The target is Sjoegren syndrome/scleroderma autoantigen 1 from Peronosporaceae.

Target sequence: MDASTAPVKRSRNEASKLLGEKMLQGWTMLGASCPVEDCYTPLMRNKQGKMFCVRCDQFVVTEEEAKRQAEQEAEELAAAEKEKAEADARYEEERARRIEQQFRLEEQAKQAREMQDLEQAKTQRSKAAQVSAKRKIDSAASTSLDSDVEVNAIRRQTLAALYQKIGVLTDSLSPNDHSERLISVAKAVREIAEAAQLLKH

Starting minibinder: SKDRIGVIIEEVEDVLRMIENLYNSALAAGDRDRPKLRRYRSVISFLRRLRAYLRRAYNNGHPGSPEPKYVPQ

Backbone model:
């Protein structure tokens, strides 16, 4: 049902009748008139103290009260936005802390597995060397250079992967992206760049 | 402001005439509903006082203090 019509604007005679009826119901007529152009109907105050125009069929407030209400609404909206921003910041900080903690735990577990593997290899080599070491010993210093070369190769591979990822992330940005996505990508690029800087040494 | 007060005075006079006619018709019909008759007299008395106030404001033009402005809510 389409009942969308313009607001009913009552006739002057109809408004005068309603003014009288409201007076008899205990409403008070004011010496001020409706602010709407061409209306000029005296305002009525109901028992709750609200001002009403019977011709326009609408409530009115003083300009001072309207300004105060608008200022209060603006203050409440700003406070709500501030609380939301603070909650979002706390959430992002907590999330970042959890990610960092998981990364450290994974690195510790990786290092523990590497130490365990090295200890097992050392034990197996010691058993083999014990079988053949009845005569000879010694001379194992040169293997550390091969380990340094492999570490440097892995470091270079890691740097290349990090820079490639930064490039992919940067290429995925659009001027139309939501602010949240742009902030998230910027944070990721910053973290990757910091990790890359650490690996350069 | 003076033109606006004049329009308000006309409306007050129209409403006052309407209520006076209702009151006089009730009296002529022998209506004995005393709370209703008191309500008529109270409204008539108020409208006469409001009319007097508005006529003073109209004739003097400016009693000193500005009226509050209203806006639609």

All structures and outcomes here are computational, with each verdict resting on a predicted interface rather than an assay.

The first step, Tyr70Leu in the binder's C-terminal strand, is expected to leave affinity for the target intact. The tyrosine lies against target Ala32, Pro35, Leu43, Met51, Val60, Val61 and Thr62. Leucine reaches less far but keeps Pro35, Met51, Val60 and Thr62, which suggests that a smaller hydrophobic side chain covers enough of this mostly nonpolar patch. With no gain, the template (the best design so far) keeps Tyr70.

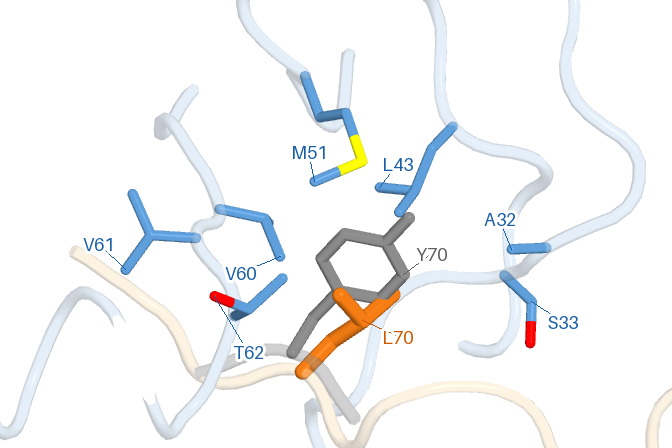
Tyr70Leu near target Ala32, Leu43, Met51, Val60 and Thr62, with the old side chain gray, the new one orange and target residues blue. These views use one predicted model apiece and draw its polar contacts as dashes; only those that persist from model to model count as bonds in the text.

Swapped into the template's first helix, Ile8Gln boosts predicted binding. Isoleucine touches target Ala32, Ser33 and Pro42, whereas glutamine stays against Ser33 and hydrogen bonds to the backbone of Gly31. Elsewhere, binder Val15 loses contact with target Met29. A polar side chain may suit the exposed backbone of this target loop, and removing a beta-branched residue may also help the helix. Gln8 is carried forward.

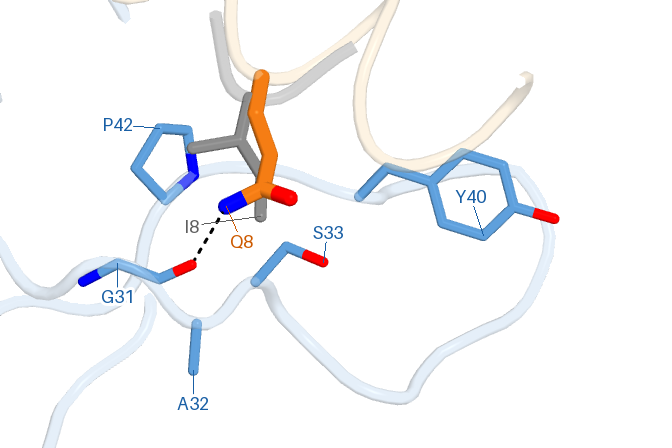
Ile8Gln beside target Gly31, Ala32, Ser33, Tyr40 and Pro42.

For Glu67Leu, in the loop leading to the binder's strand, the model expects binding to fall sharply. The glutamate only grazes target Gly31 and Ala32, yet the leucine variant cannot be placed reliably on the target. Such light contacts don't explain a loss this large. Glu67 stays.

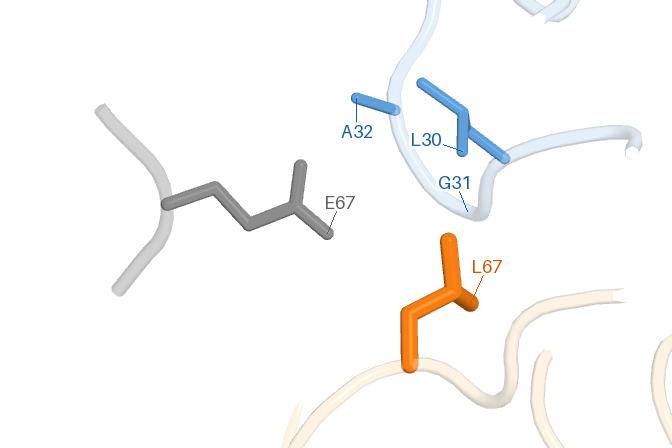
Glu67Leu, laid onto the template's pose, near target Leu30, Gly31 and Ala32.

The prediction for Met18Val, in the first helix, is strongly affinity-reducing. Methionine rests on Lys17 and Gly20 of a target helix, and with valine the model finds no dependable binding arrangement. Glycine leaves a shallow spot on a helix surface that a long, flexible side chain can fill. Valine is probably too short for that, and it is also a poorer helix former.

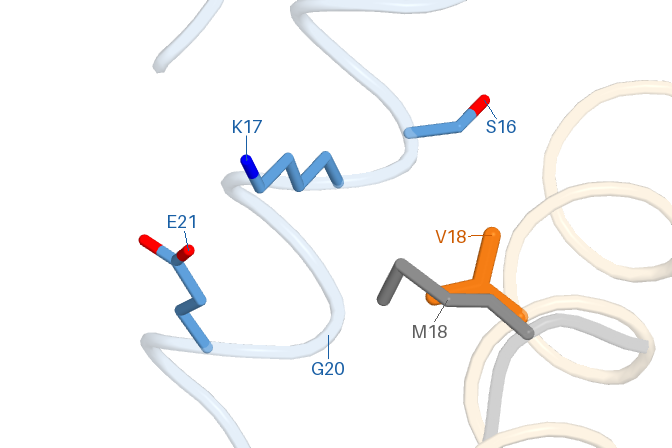
Met18Val opposite target Ser16, Lys17, Gly20 and Glu21.

Next door is Ile19Asn, and the computed call is much worse. Isoleucine covers target Gly20 and Leu24, while the position of the asparagine variant on the target is uncertain. A likely reason is that a polar amide pays to shed its water and gets little back from this nonpolar surface. The template keeps both Met18 and Ile19.

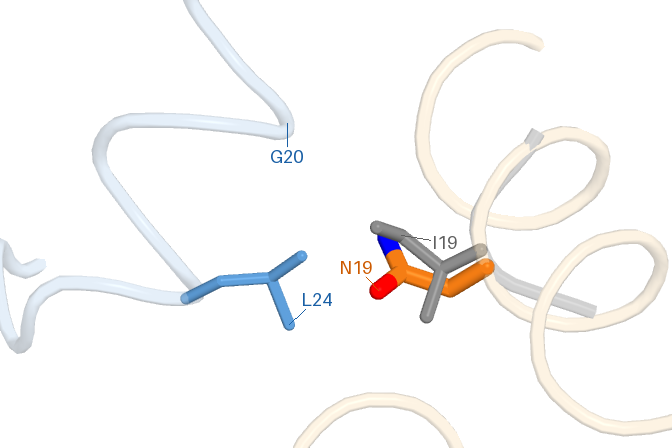
Ile19Asn, superimposed on the template's pose, with target Gly20 and Leu24.

Leu50Ile in the binder's second helix is expected to lower affinity greatly. Leucine sits against target Met29, and the isoleucine variant gives no trustworthy complex to inspect. Since the two residues are isomers, shape is the likely issue: moving the branch next to the backbone may spoil the fit against Met29 or disturb the binder's own packing. The mutation is dropped.

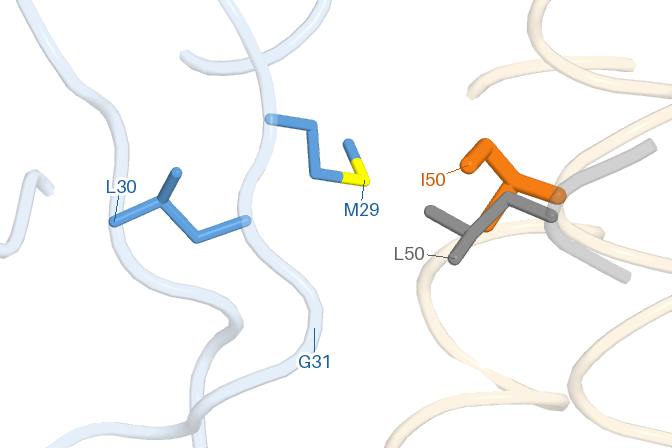
Leu50Ile next to target Met29, Leu30 and Gly31.

Introduced into the template, Gln8Thr severely impairs modelled binding. Glutamine supplies a hydrogen bond to the target's Gly31 backbone and a contact with Ser33, but with threonine the model cannot settle on a placement. Polarity alone is evidently not enough here. Threonine is beta-branched like the earlier isoleucine, and both rank below glutamine, so branching may be unwelcome. Gln8 remains.

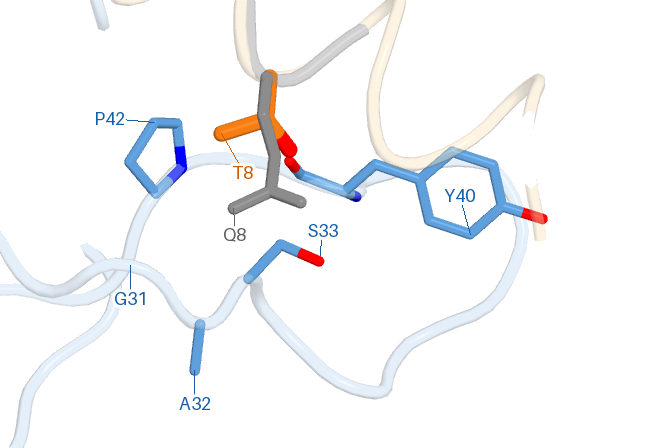
Gln8Thr, laid onto the template's pose, among target Gly31, Ala32, Ser33 and Pro42.

For Arg4Val, near the start of the first helix, the model expects binding to fall. Arginine hydrogen bonds to target Ser33 and the backbone of Cys34 while leaning on Tyr40. Valine keeps only the Tyr40 contact, and binder Val7 loses its own contact with that ring. A short nonpolar side chain cannot replace arginine's reach or hydrogen bonding, which may contribute to the drop. Arg4 is kept.

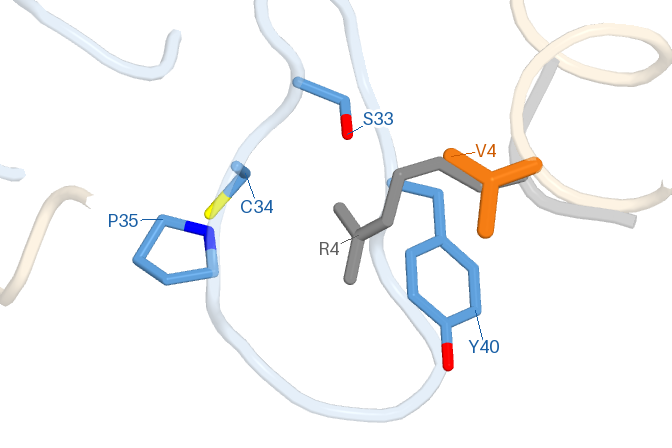
Arg4Val with target Ser33, Cys34, Pro35 and Tyr40.

Leu54Asn, in the second helix, is predicted to be affinity-neutral. Leucine just brushes target Gly31, and asparagine makes no consistent target contact. Elsewhere, binder Arg4 gives up its hydrogen bonds and its Tyr40 contact and simply rests on target Ser33, while binder Gln8 gains a hydrogen bond to Ser33 and a contact with Pro42. These shifts may offset each other, so Arg4's hydrogen bonds do not look indispensable. The template is unchanged.

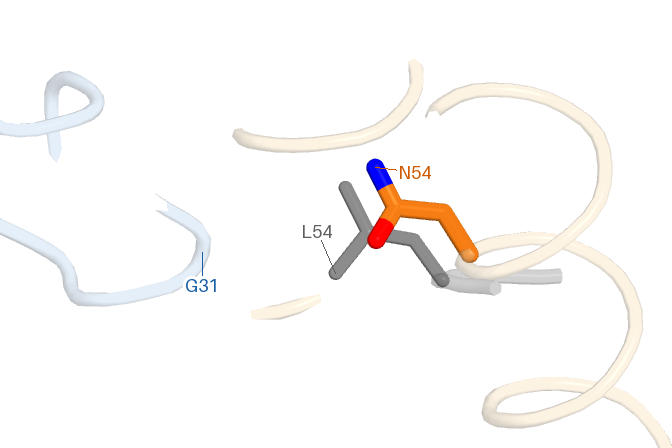
Leu54Asn near target Gly31.

For Gln8Ser, the computed call is no difference. Serine lacks glutamine's hydrogen bond to the target backbone and only skims Gly31, Ser33, Tyr40 and Pro42. That argues against the bond being the main reason glutamine beats isoleucine. A reading that fits all four residues is that position 8 prefers a side chain without a beta branch. Glutamine stays in the template.

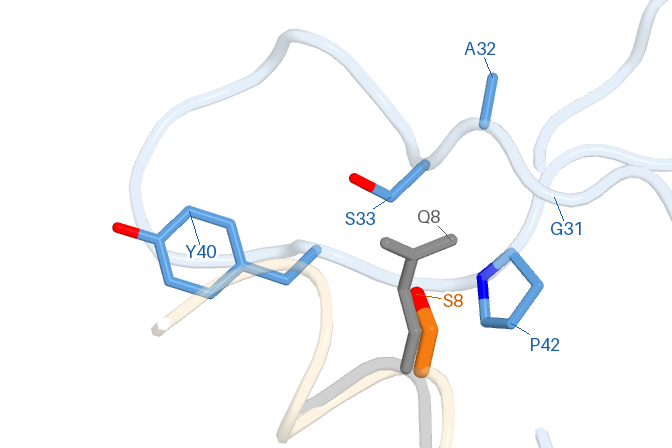
Gln8Ser alongside target Gly31, Ser33, Tyr40 and Pro42.

Asp14Trp in the binder's first helix is expected to lower affinity by a wide margin. Aspartate hardly reaches target Ser16. Tryptophan presses against both Ser16 and Lys17, and binder Val15 loses its contact with Ser16. The bulky ring may crowd the two helices, and the mutation also removes a negative charge near target Arg12 and Lys17. The added contact brings no net benefit, and Asp14 is retained.

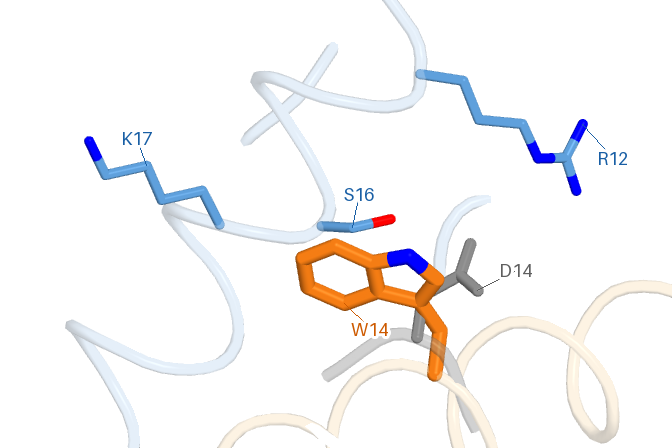
Asp14Trp facing target Arg12, Ser16 and Lys17.

Swapped into the second helix, Phe46Val does not appreciably alter predicted binding. Phenylalanine spans target Met23 and Met29. Valine reaches only Met23, but binder Val43 picks up a contact with target Leu24. This hydrophobic patch seems able to absorb a smaller residue at position 46, perhaps because its neighbours share the load. The template keeps Phe46.

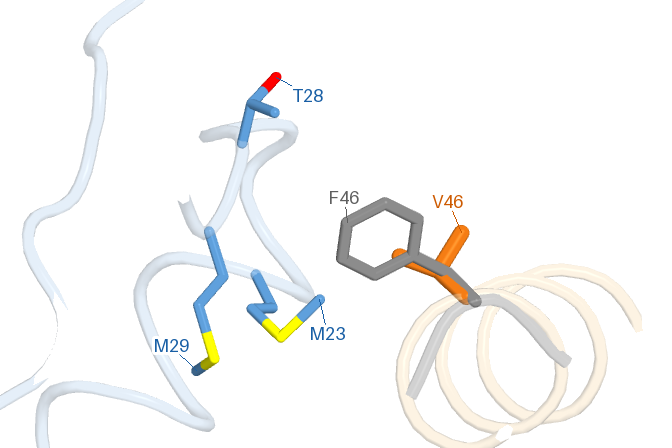
Phe46Val with target Met23, Thr28 and Met29.

For Lys69Ser, just before the binder's strand, the model expects binding to hold. Both residues touch target Glu63 and make the same backbone-to-backbone hydrogen bond with it. That bond needs no particular side chain, and lysine's positive charge appears to add little despite the nearby glutamate. The mutation is not carried forward.

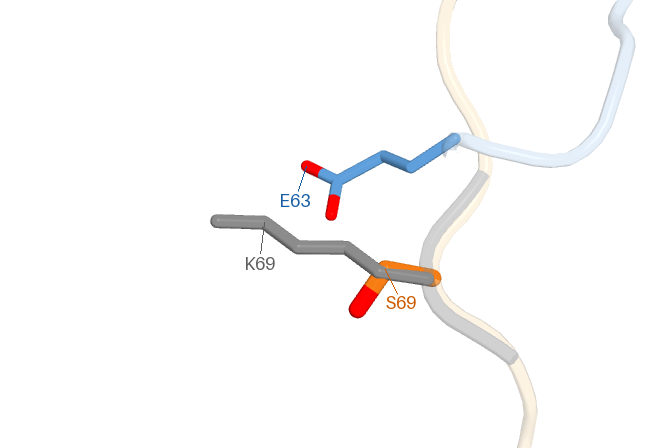
Lys69Ser beside target Glu63.

The prediction for Gln73Leu, at the binder's C-terminus, is affinity-neutral. Leucine preserves the main-chain hydrogen bond with target Phe59 and the packing against Phe59 and Val61. Farther away, binder Met18 loses touch with target Gly20 at no evident cost. As at position 69, backbone pairing seems to matter more than the side chain, and Gln73 stays.

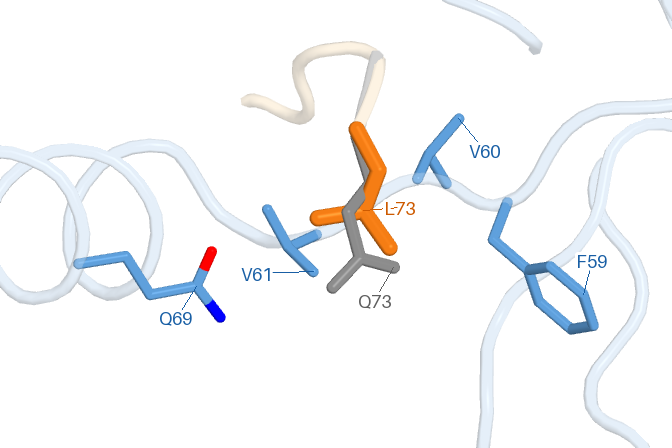
Gln73Leu near target Phe59, Val60, Val61 and Gln69.

Back in the first helix, the computed call on Ile19Val is worse. Valine is only one carbon smaller, but it scarcely reaches target Gly20 and Leu24, where isoleucine sits snugly. Together with the larger loss for asparagine, this suggests that position 19 needs both nonpolar character and enough length to meet the target helix. Ile19 is kept.

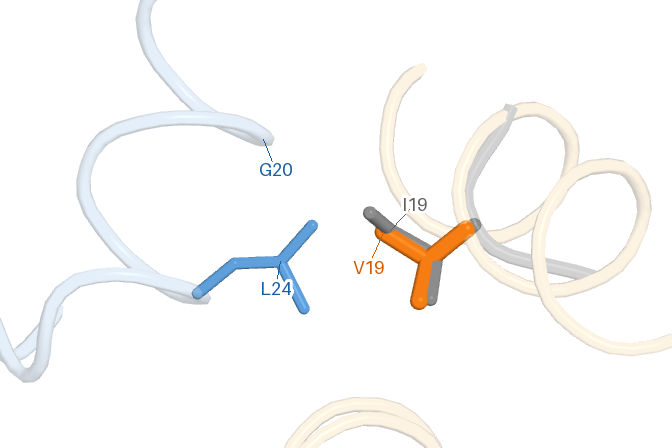
Ile19Val across from target Gly20 and Leu24.

Glu11Tyr in the binder's first helix is expected to raise affinity for the target. Glutamate forms a salt bridge with target Arg12, hydrogen bonds to Ser16 and touches Pro42. Tyrosine gives up those polar interactions, but it lies against Arg12, Ser16, Leu19, Thr41 and Pro42 and hydrogen bonds to Thr41. The ring probably fills the space between the target's helix and loop more completely while still offering a polar tip. Tyr11 joins the template.

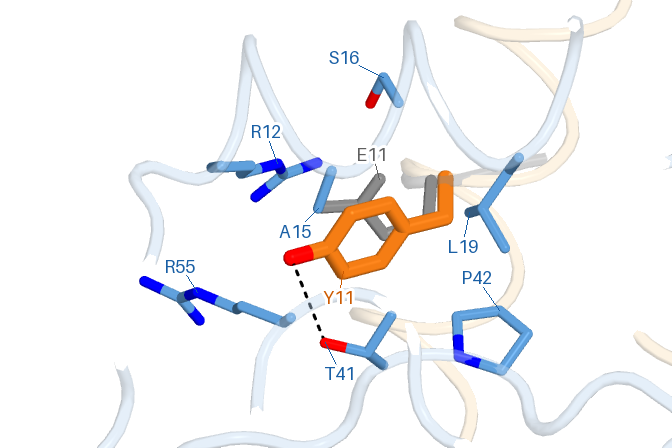
Glu11Tyr among target Arg12, Ser16, Leu19, Thr41 and Pro42.

Placed in this new template, Gln73Met leaves modelled binding about the same. Methionine keeps the backbone hydrogen bond to target Phe59 and the contacts with Phe59 and Val61, and it also touches Val60. Glutamine, leucine and methionine all perform similarly here, consistent with a terminal residue held mainly through its backbone. The mutation is not adopted.

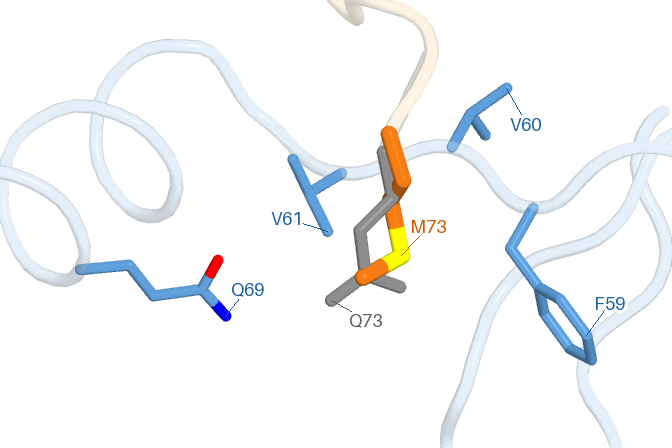
Gln73Met next to target Phe59, Val60, Val61 and Gln69.

The best design of the series carries Ile8Gln and Glu11Tyr, and it is predicted to bind far better than the start, with a confidently modelled interface.

Its sequence is: SKDRIGVQIEYVEDVLRMIENLYNSALAAGDRDRPKLRRYRSVISFLRRLRAYLRRAYNNGHPGSPEPKYVPQ

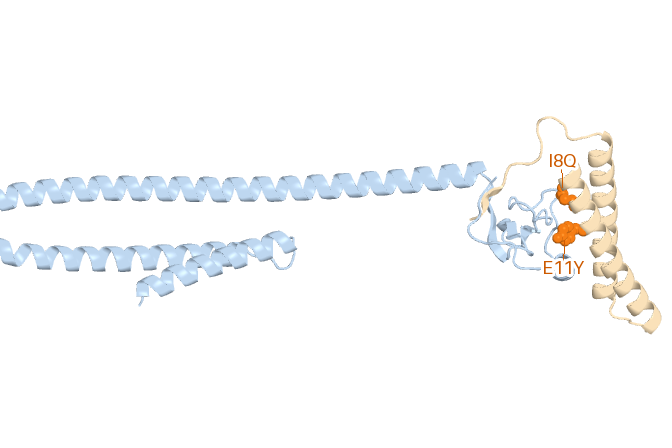
The whole final complex, with the target pale blue, the binder pale orange and the side chains from Ile8Gln and Glu11Tyr as orange spheres.

So what does this target want? The predictions favor a first helix that bridges the target's Arg12 to Leu24 helix and the loops around Ser33 and Pro42. On the binder, that means tyrosine at 11 for broad packing and a hydrogen bond to target Thr41, glutamine or serine at 8, and arginine over valine at 4. Binder Glu10 and Asp14 both form salt bridges with target Arg12 in the final model, although no step tests Glu10.

They also favor closely fitted hydrophobic side chains over target Gly20, Met23, Leu24 and Met29. Binder Met18, Ile19 and Leu50 are the sensitive ones, while position 46 accepts valine, and Val43 and Leu47 contact the patch but go untested. The binder's tail pairs through the backbones of residues 69, 71 and 73 with target Glu63, Val61 and Phe59. Its side chains look more forgiving, with tyrosine or leucine serving at 70 and every substitution tried at 69 and 73 tolerated.

The predictions disfavor beta-branched residues at binder positions 8, 18 and 50, a shorter or polar residue at 19, tryptophan at 14 and leucine at 67. Those last two are a useful caution, since a residue that makes little contact with the target is not necessarily free to change.